# Reading a nanobody interface with ParE, one mutation at a time

The target is the plasmid stabilization system protein ParE from *Acidaminobacter*.

Target sequence: MDNTFTIEYLPLAEEDIKTIFDYIRIDDPNTAVKILDQFDKKIDLLTNFPYMGAVPRDPYIAQMKYRFLVVETFLVFYVVMEELNKVEIRRVFNSKQKYDAFL

Starting nanobody, numbered sequentially along the chain: QVQLQESGGGLVQPGGSLRLSCAASGSIPSNAYVGWYRQAPGKQREPVAISISVDNTYYAEPVKGRFTISRDNAQNKVYLQMNSLKPEDTAVYYCWLLREGNPGNSWGQGTQVTVSS

A model of the two together, with the target as the first chain:
Amino acid sequence: MDNTFTIEYLPLAEEDIKTIFDYIRIDDPNTAVKILDQFDKKIDLLTNFPYMGAVPRDPYIAQMKYRFLVVETFLVFYVVMEELNKVEIRRVFNSKQKYDAFL
Amino acid sequence: QVQLQESGGGLVQPGGSLRLSCAASGSIPSNAYVGWYRQAPGKQREPVAISISVDNTYYAEPVKGRFTISRDNAQNKVYLQMNSLKPEDTAVYYCWLLREGNPGNSWGQGTQVTVSS
Repeated sequence: MDNTFTIEYLPLAEEDIKTIFDYIRIDDPNTAVKILDQFDKKIDLLTNFPYMGAVPRDPYIAQMKYRFLVVETFLVFYVVMEELNKVEIRRVFNSKQKYDAFL
Repeated sequence: QVQLQESGGGLVQPGGSLRLSCAASGSIPSNAYVGWYRQAPGKQREPVAISISVDNTYYAEPVKGRFTISRDNAQNKVYLQMNSLKPEDTAVYYCWLLREGNPGNSWGQGTQVTVSS
């Protein structure tokens, strides 16, 4: 039985996801529900595979120990806090955003 | 809806090898996550290996170095090569798929792997 990680969302990450959901459901409520399901399913994998996310190419962001998952067109930024057996979900951005200023 | 069918399970001696195969009824997109889970009697289903792209794979700690996942998206197949098998690897093994644009996970029916002398 290897270590499993607890997933914790920062309030700002929860707000990011809610904003994405609200924006999409205006035009397509079924797609909005499907993308929330995709967030849930992919983020849940981090409980067992906390290092599966990509390391950002920006060296400044990489030094801050950020990793990200890709969910559709969105990037879920997180950090692994090994001493706490915790994955902290920090932000969720569209892949076209210039997110380096907001991390 | 993609349907998954596992094969290659069976009875094997400790230290032996098996190769599991999973056939998908439709295309596996290159960015789909595929993997293998297992469930031993009286235990919760647990992940064993995942492939998030053709060249990017992750393993549960108890199987690292012994198991290898691979995928052939052109043939819509996923494989699990299991070497140095131990009695604690005895379980039903399930093929698993998560692709964008569809709700939820897809699961196979499972194939029994029994490691016993």

All structures and binding outcomes here are computed predictions, not measurements.

## Step 1: Y59M

The nanobody's Y59, in CDR2, grazes target F49. The Y59M variant is predicted to bind far less avidly than the incumbent, our best design so far, so the starting sequence stays. The variant has no reliable pose. Methionine gives up the aromatic ring, but so light a contact hardly explains the loss.

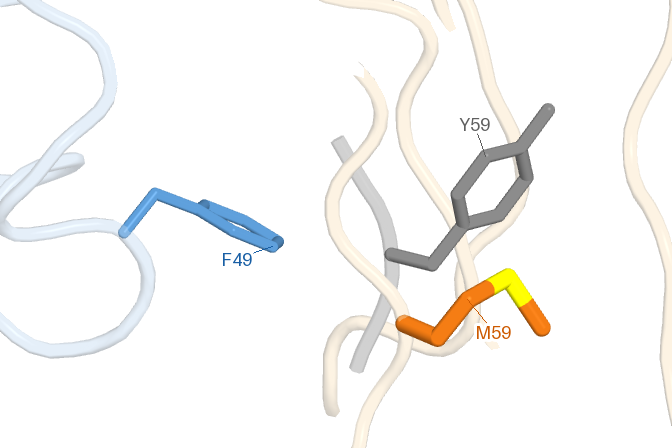
Y59M beside target F49, with the old side chain in gray, the new one in orange and the target in blue. The close-ups each come from a single predicted structure, whose polar contacts are dashed; the text goes by what most predictions agree on, which may be fewer bonds.

## Step 2: N102K

In CDR3, N102 just brushes target Q38. Predicted affinity for N102K is severely compromised, and the mutation is dropped. Lysine's contacts cannot be assigned with confidence. Its length or charge may suit the loop poorly, particularly against a target helix that carries several lysines already.

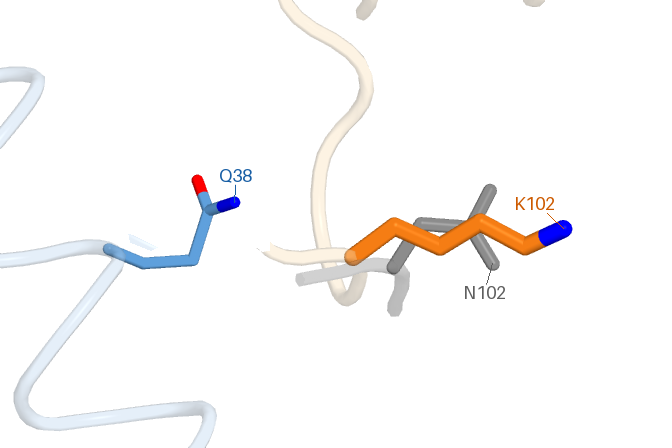
N102K shown with target Q38.

## Step 3: N102S

N102S replaces the same asparagine, at the edge of target Q38, with a small, neutral serine. Swapped into the incumbent, it sharply impairs modelled binding, so N102 remains. No dependable pose emerges. Since serine and lysine both lose, bulk and charge cannot be the whole story, and asparagine itself may help shape the loop.

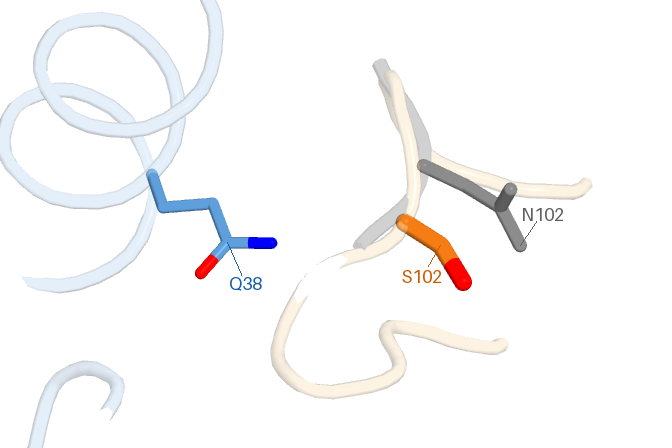
N102S next to target Q38.

## Step 4: L98I

L98 in CDR3 rests against target K41 and K42. The L98I variant is expected to bind much less avidly than the incumbent and is set aside. Its placement is uncertain. Isoleucine is similarly greasy but branches closer to the backbone, which could spoil the fit against the lysines' hydrocarbon stems.

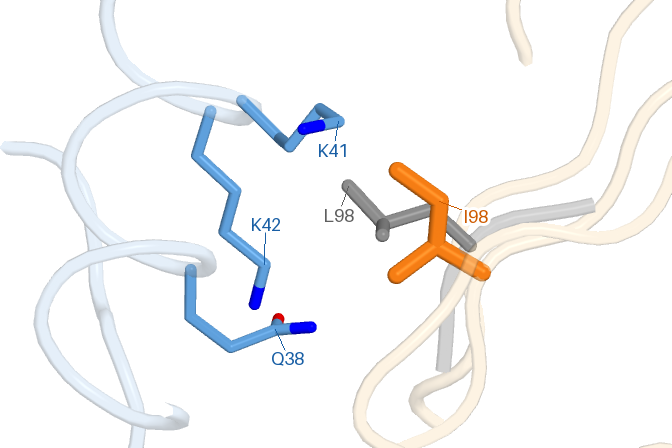
L98I laid onto the incumbent's pose, with target Q38, K41 and K42.

## Step 5: E100R

CDR3's E100 forms a salt bridge with target K42. It also lies against target E72, hydrogen bonding to its backbone despite their like charges. Computed affinity for E100R is compromised, and glutamate stays. The new contacts are unresolved. Reversing the charge might relieve repulsion from E72, but it would also turn the attraction to K42 into repulsion.

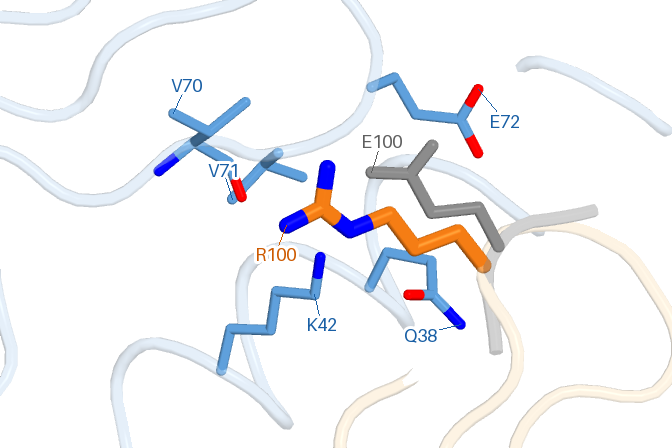
E100R overlaid on the incumbent's pose, with target Q38, K42, V70, V71 and E72.

## Step 6: Y33W

Y33 in CDR1 nestles against target K42, L45 and M52. Introducing Y33W greatly weakens predicted binding, leaving the incumbent in place. There is no trustworthy pose to inspect, but tryptophan's double ring may be the wrong shape for a space that accommodates tyrosine.

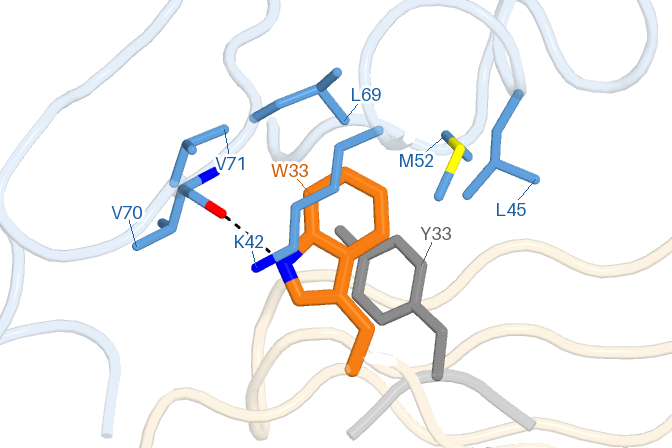
Y33W among target K42, L45, M52, L69, V70 and V71.

## Step 7: E100D

E100D shortens the CDR3 side chain that reaches target K42 and E72 while keeping its charge. The variant is predicted to bind far less avidly than the incumbent and is discarded. Its contacts are unclear. Negative charge alone seems insufficient, and given the arginine result, glutamate's combination of reach and charge may matter in this design.

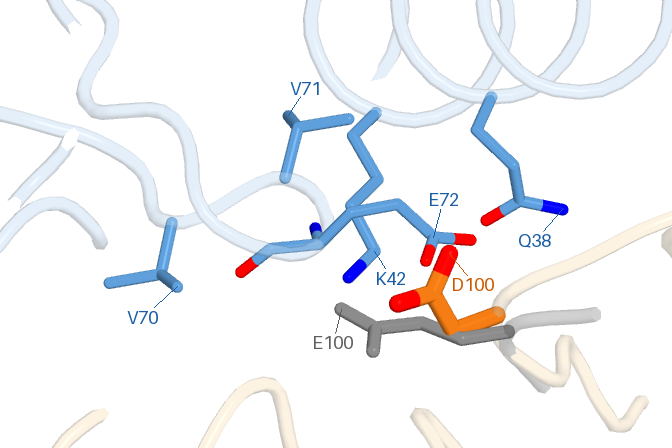
E100D placed on the incumbent's pose, with target Q38, K42, V70, V71 and E72.

## Step 8: Y59I

Y59I puts a branched hydrophobic residue where the CDR2 tyrosine skims target F49. Modelled affinity falls steeply, so Y59 stays. The variant cannot be placed reliably. As with methionine, greasiness appears to be no substitute for tyrosine's ring and hydroxyl.

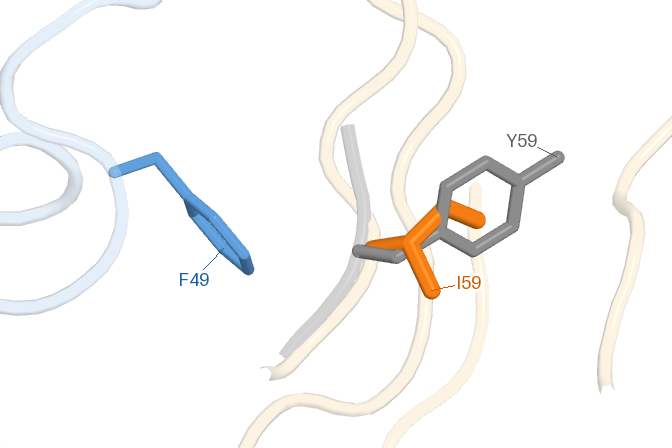
Y59I laid onto the incumbent's pose beside target F49.

## Step 9: V54E

V54 in CDR2 makes no consistent contact with ParE. Swapping in V54E is predicted to impair binding severely, and valine is retained. No convincing pose results, and the contacts offer no explanation. A charged side chain might alter how the loop sits.

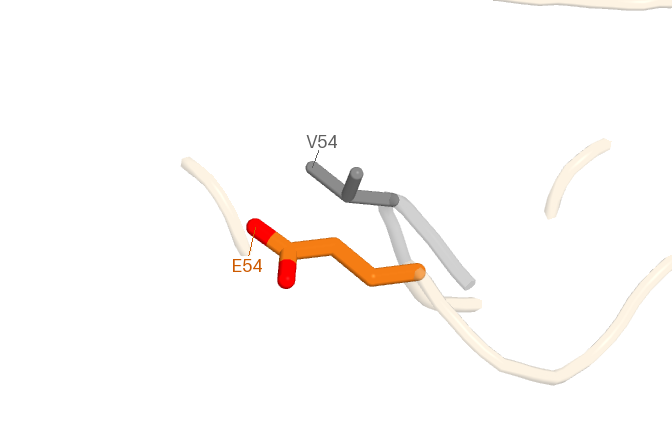
V54E on the incumbent's pose, with no target residue near enough to draw.

## Step 10: Y59R

Y59R brings a positive charge to CDR2's glancing contact with target F49. This variant is expected to bind much less avidly than the incumbent, which stands. Arginine can stack on aromatic rings, but no reliable pose supports that here. With methionine, isoleucine and arginine all losing, Y59 may be supporting the nanobody's own structure.

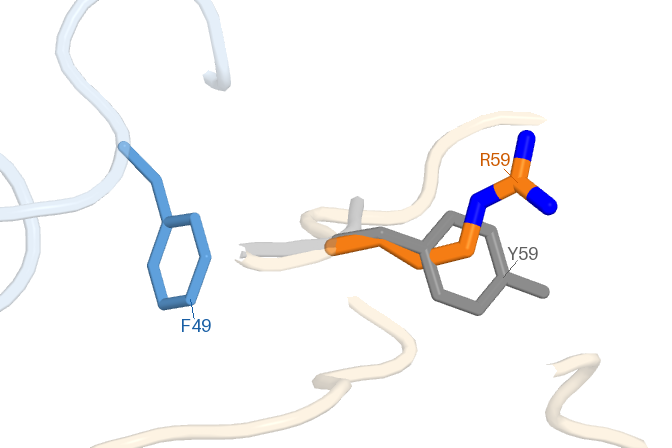
Y59R overlaid on the incumbent's pose near target F49.

## Step 11: G101A

The backbone of G101, in CDR3, hydrogen bonds to target E72. Predicted affinity for G101A is badly compromised, so glycine stays. The resulting arrangement is uncertain. Glycine allows backbone angles that other residues resist, and even an added methyl group could disturb this stretch of loop.

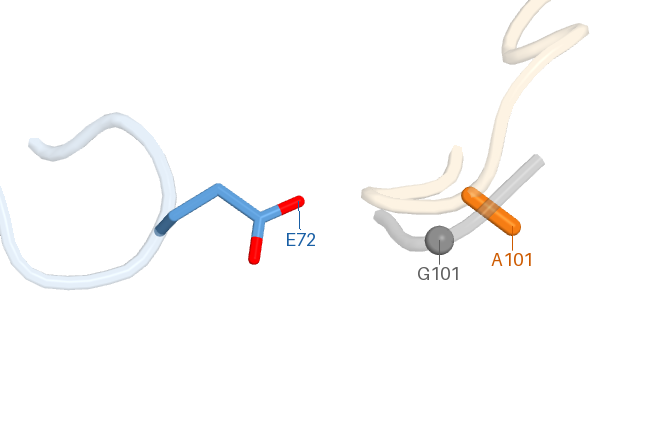
G101A placed on the incumbent's pose beside target E72.

## Step 12: G104Y

G104 in CDR3 makes only faint contact with target D37 and K41. Built into the incumbent, G104Y strongly impairs computed binding and is not kept. The tyrosine's contacts cannot be established. Its ring may crowd the target helix, or the loop may need glycine's flexibility.

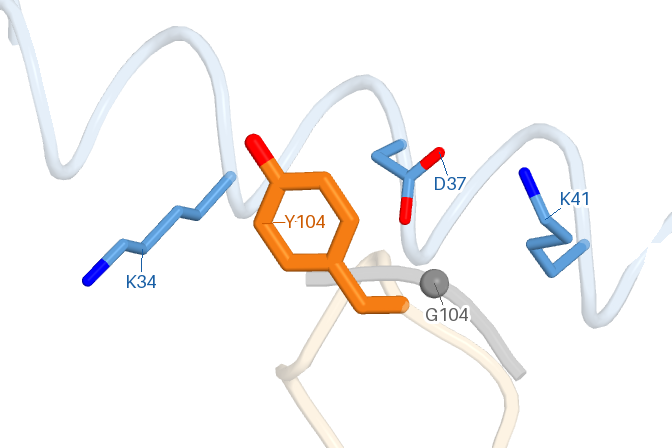
G104Y laid onto the incumbent's pose, with target K34, D37 and K41.

## Step 13: Y33L

Y33L removes the CDR1 ring that lies against target K42, L45 and M52. The variant is predicted to bind far less avidly than the incumbent, so Y33 remains. No clear binding mode appears. Both the smaller leucine and the larger tryptophan lose, suggesting a fit specific to tyrosine's shape or chemistry.

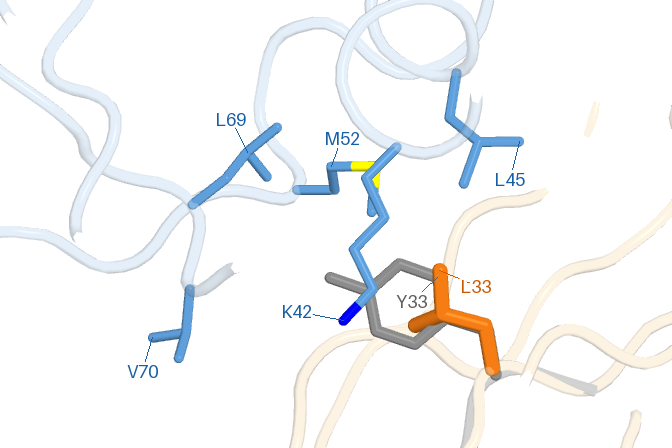
Y33L on the incumbent's pose, with target K42, L45, M52, L69 and V70.

## Step 14: R99Y

R99 in CDR3 hydrogen bonds to target Q38 through its own backbone. Expected affinity for R99Y is greatly reduced, and the incumbent holds. The variant's pose is undetermined. Tyrosine could in principle make the same backbone bond, so that contact does not explain the result. Arginine may help organize the loop.

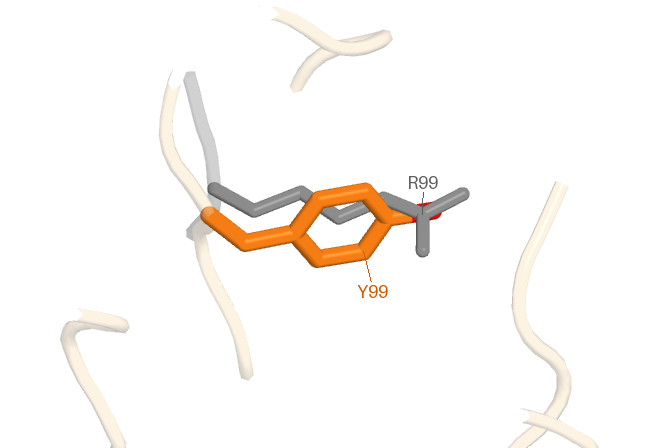
R99Y overlaid on the incumbent's pose, with no target residue close enough to show.

## Step 15: Y58V

Y58 in CDR2 presses against target F49 and M52 and hydrogen bonds to the M52 backbone. Swapped into the incumbent, Y58V boosts predicted binding and is carried forward.

Valine loses the hydrogen bond but keeps contact with both target residues, and the nanobody's I52 now meets target M52 as well. A compact side chain may let CDR2 settle more snugly onto this hydrophobic patch, with the improved packing outweighing the lost bond.

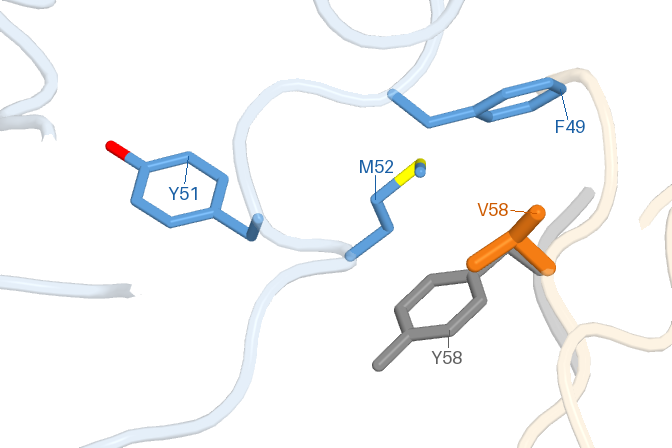
Y58V with target F49, Y51 and M52.

## Step 16: N105D

N105 in CDR3 leans on target K41. The N105D variant is predicted to bind more avidly than the incumbent carrying Y58V, and it takes over.

Aspartate preserves the packing and adds a salt bridge to K41. It is nearly the same shape as asparagine, so the likely benefit is a complementary charge at a position already next to the lysine.

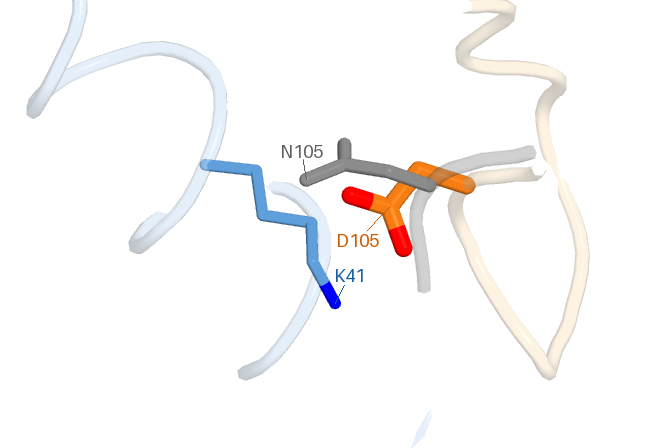
N105D beside target K41.

## What ParE wants from a binder

The best design overall is Y58V/N105D: QVQLQESGGGLVQPGGSLRLSCAASGSIPSNAYVGWYRQAPGKQREPVAISISVDNTVYAEPVKGRFTISRDNAQNKVYLQMNSLKPEDTAVYYCWLLREGNPGDSWGQGTQVTVSS

Its predicted binding is far better than the starting nanobody's, though the interface is modelled with only moderate confidence.

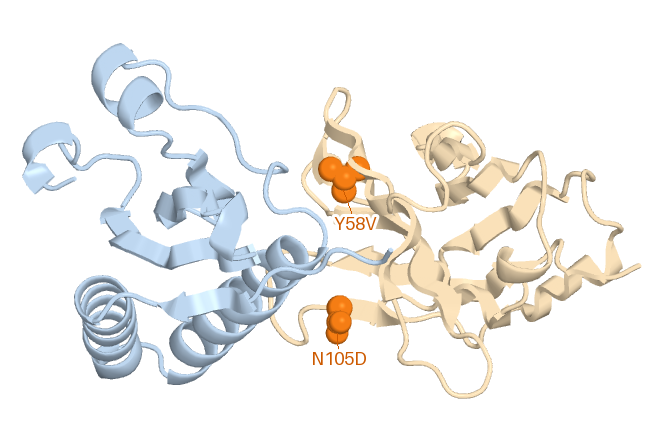
The final complex, with ParE in pale blue, the nanobody in pale orange and the Y58V/N105D side chains as orange spheres.

The predictions favor closely fitted hydrophobic packing over target L45, F49 and M52. The nanobody's Y33 spans target K42, L45 and M52, while its W96 meets L45. Binder residues P47, I50 and V58 cover F49, and I52 and V58 contact M52, whose backbone hydrogen bonds to binder N56. Among the residues tried, tyrosine is preferred at 33 and compact valine at 58.

Along the target helix, the predictions favor leucine at binder position 98, against Q38, K41 and K42, and aspartate at 105 to pair with K41. The backbones of binder R99 and G104 bond to target Q38 and D37, respectively. Glutamate is preferred at 100, although the final model no longer shows its salt bridge to target K42.

The models argue against replacing the binder's G101 or G104 with larger residues, and against assuming that conservative swaps at 98 or 100 are safe. They also favor keeping V54, Y59, R99 and N102, even where direct contact is slight or absent. Those substitutions were tested only on the starting design, and none gave a reliable pose, so they say more about what to preserve than about why.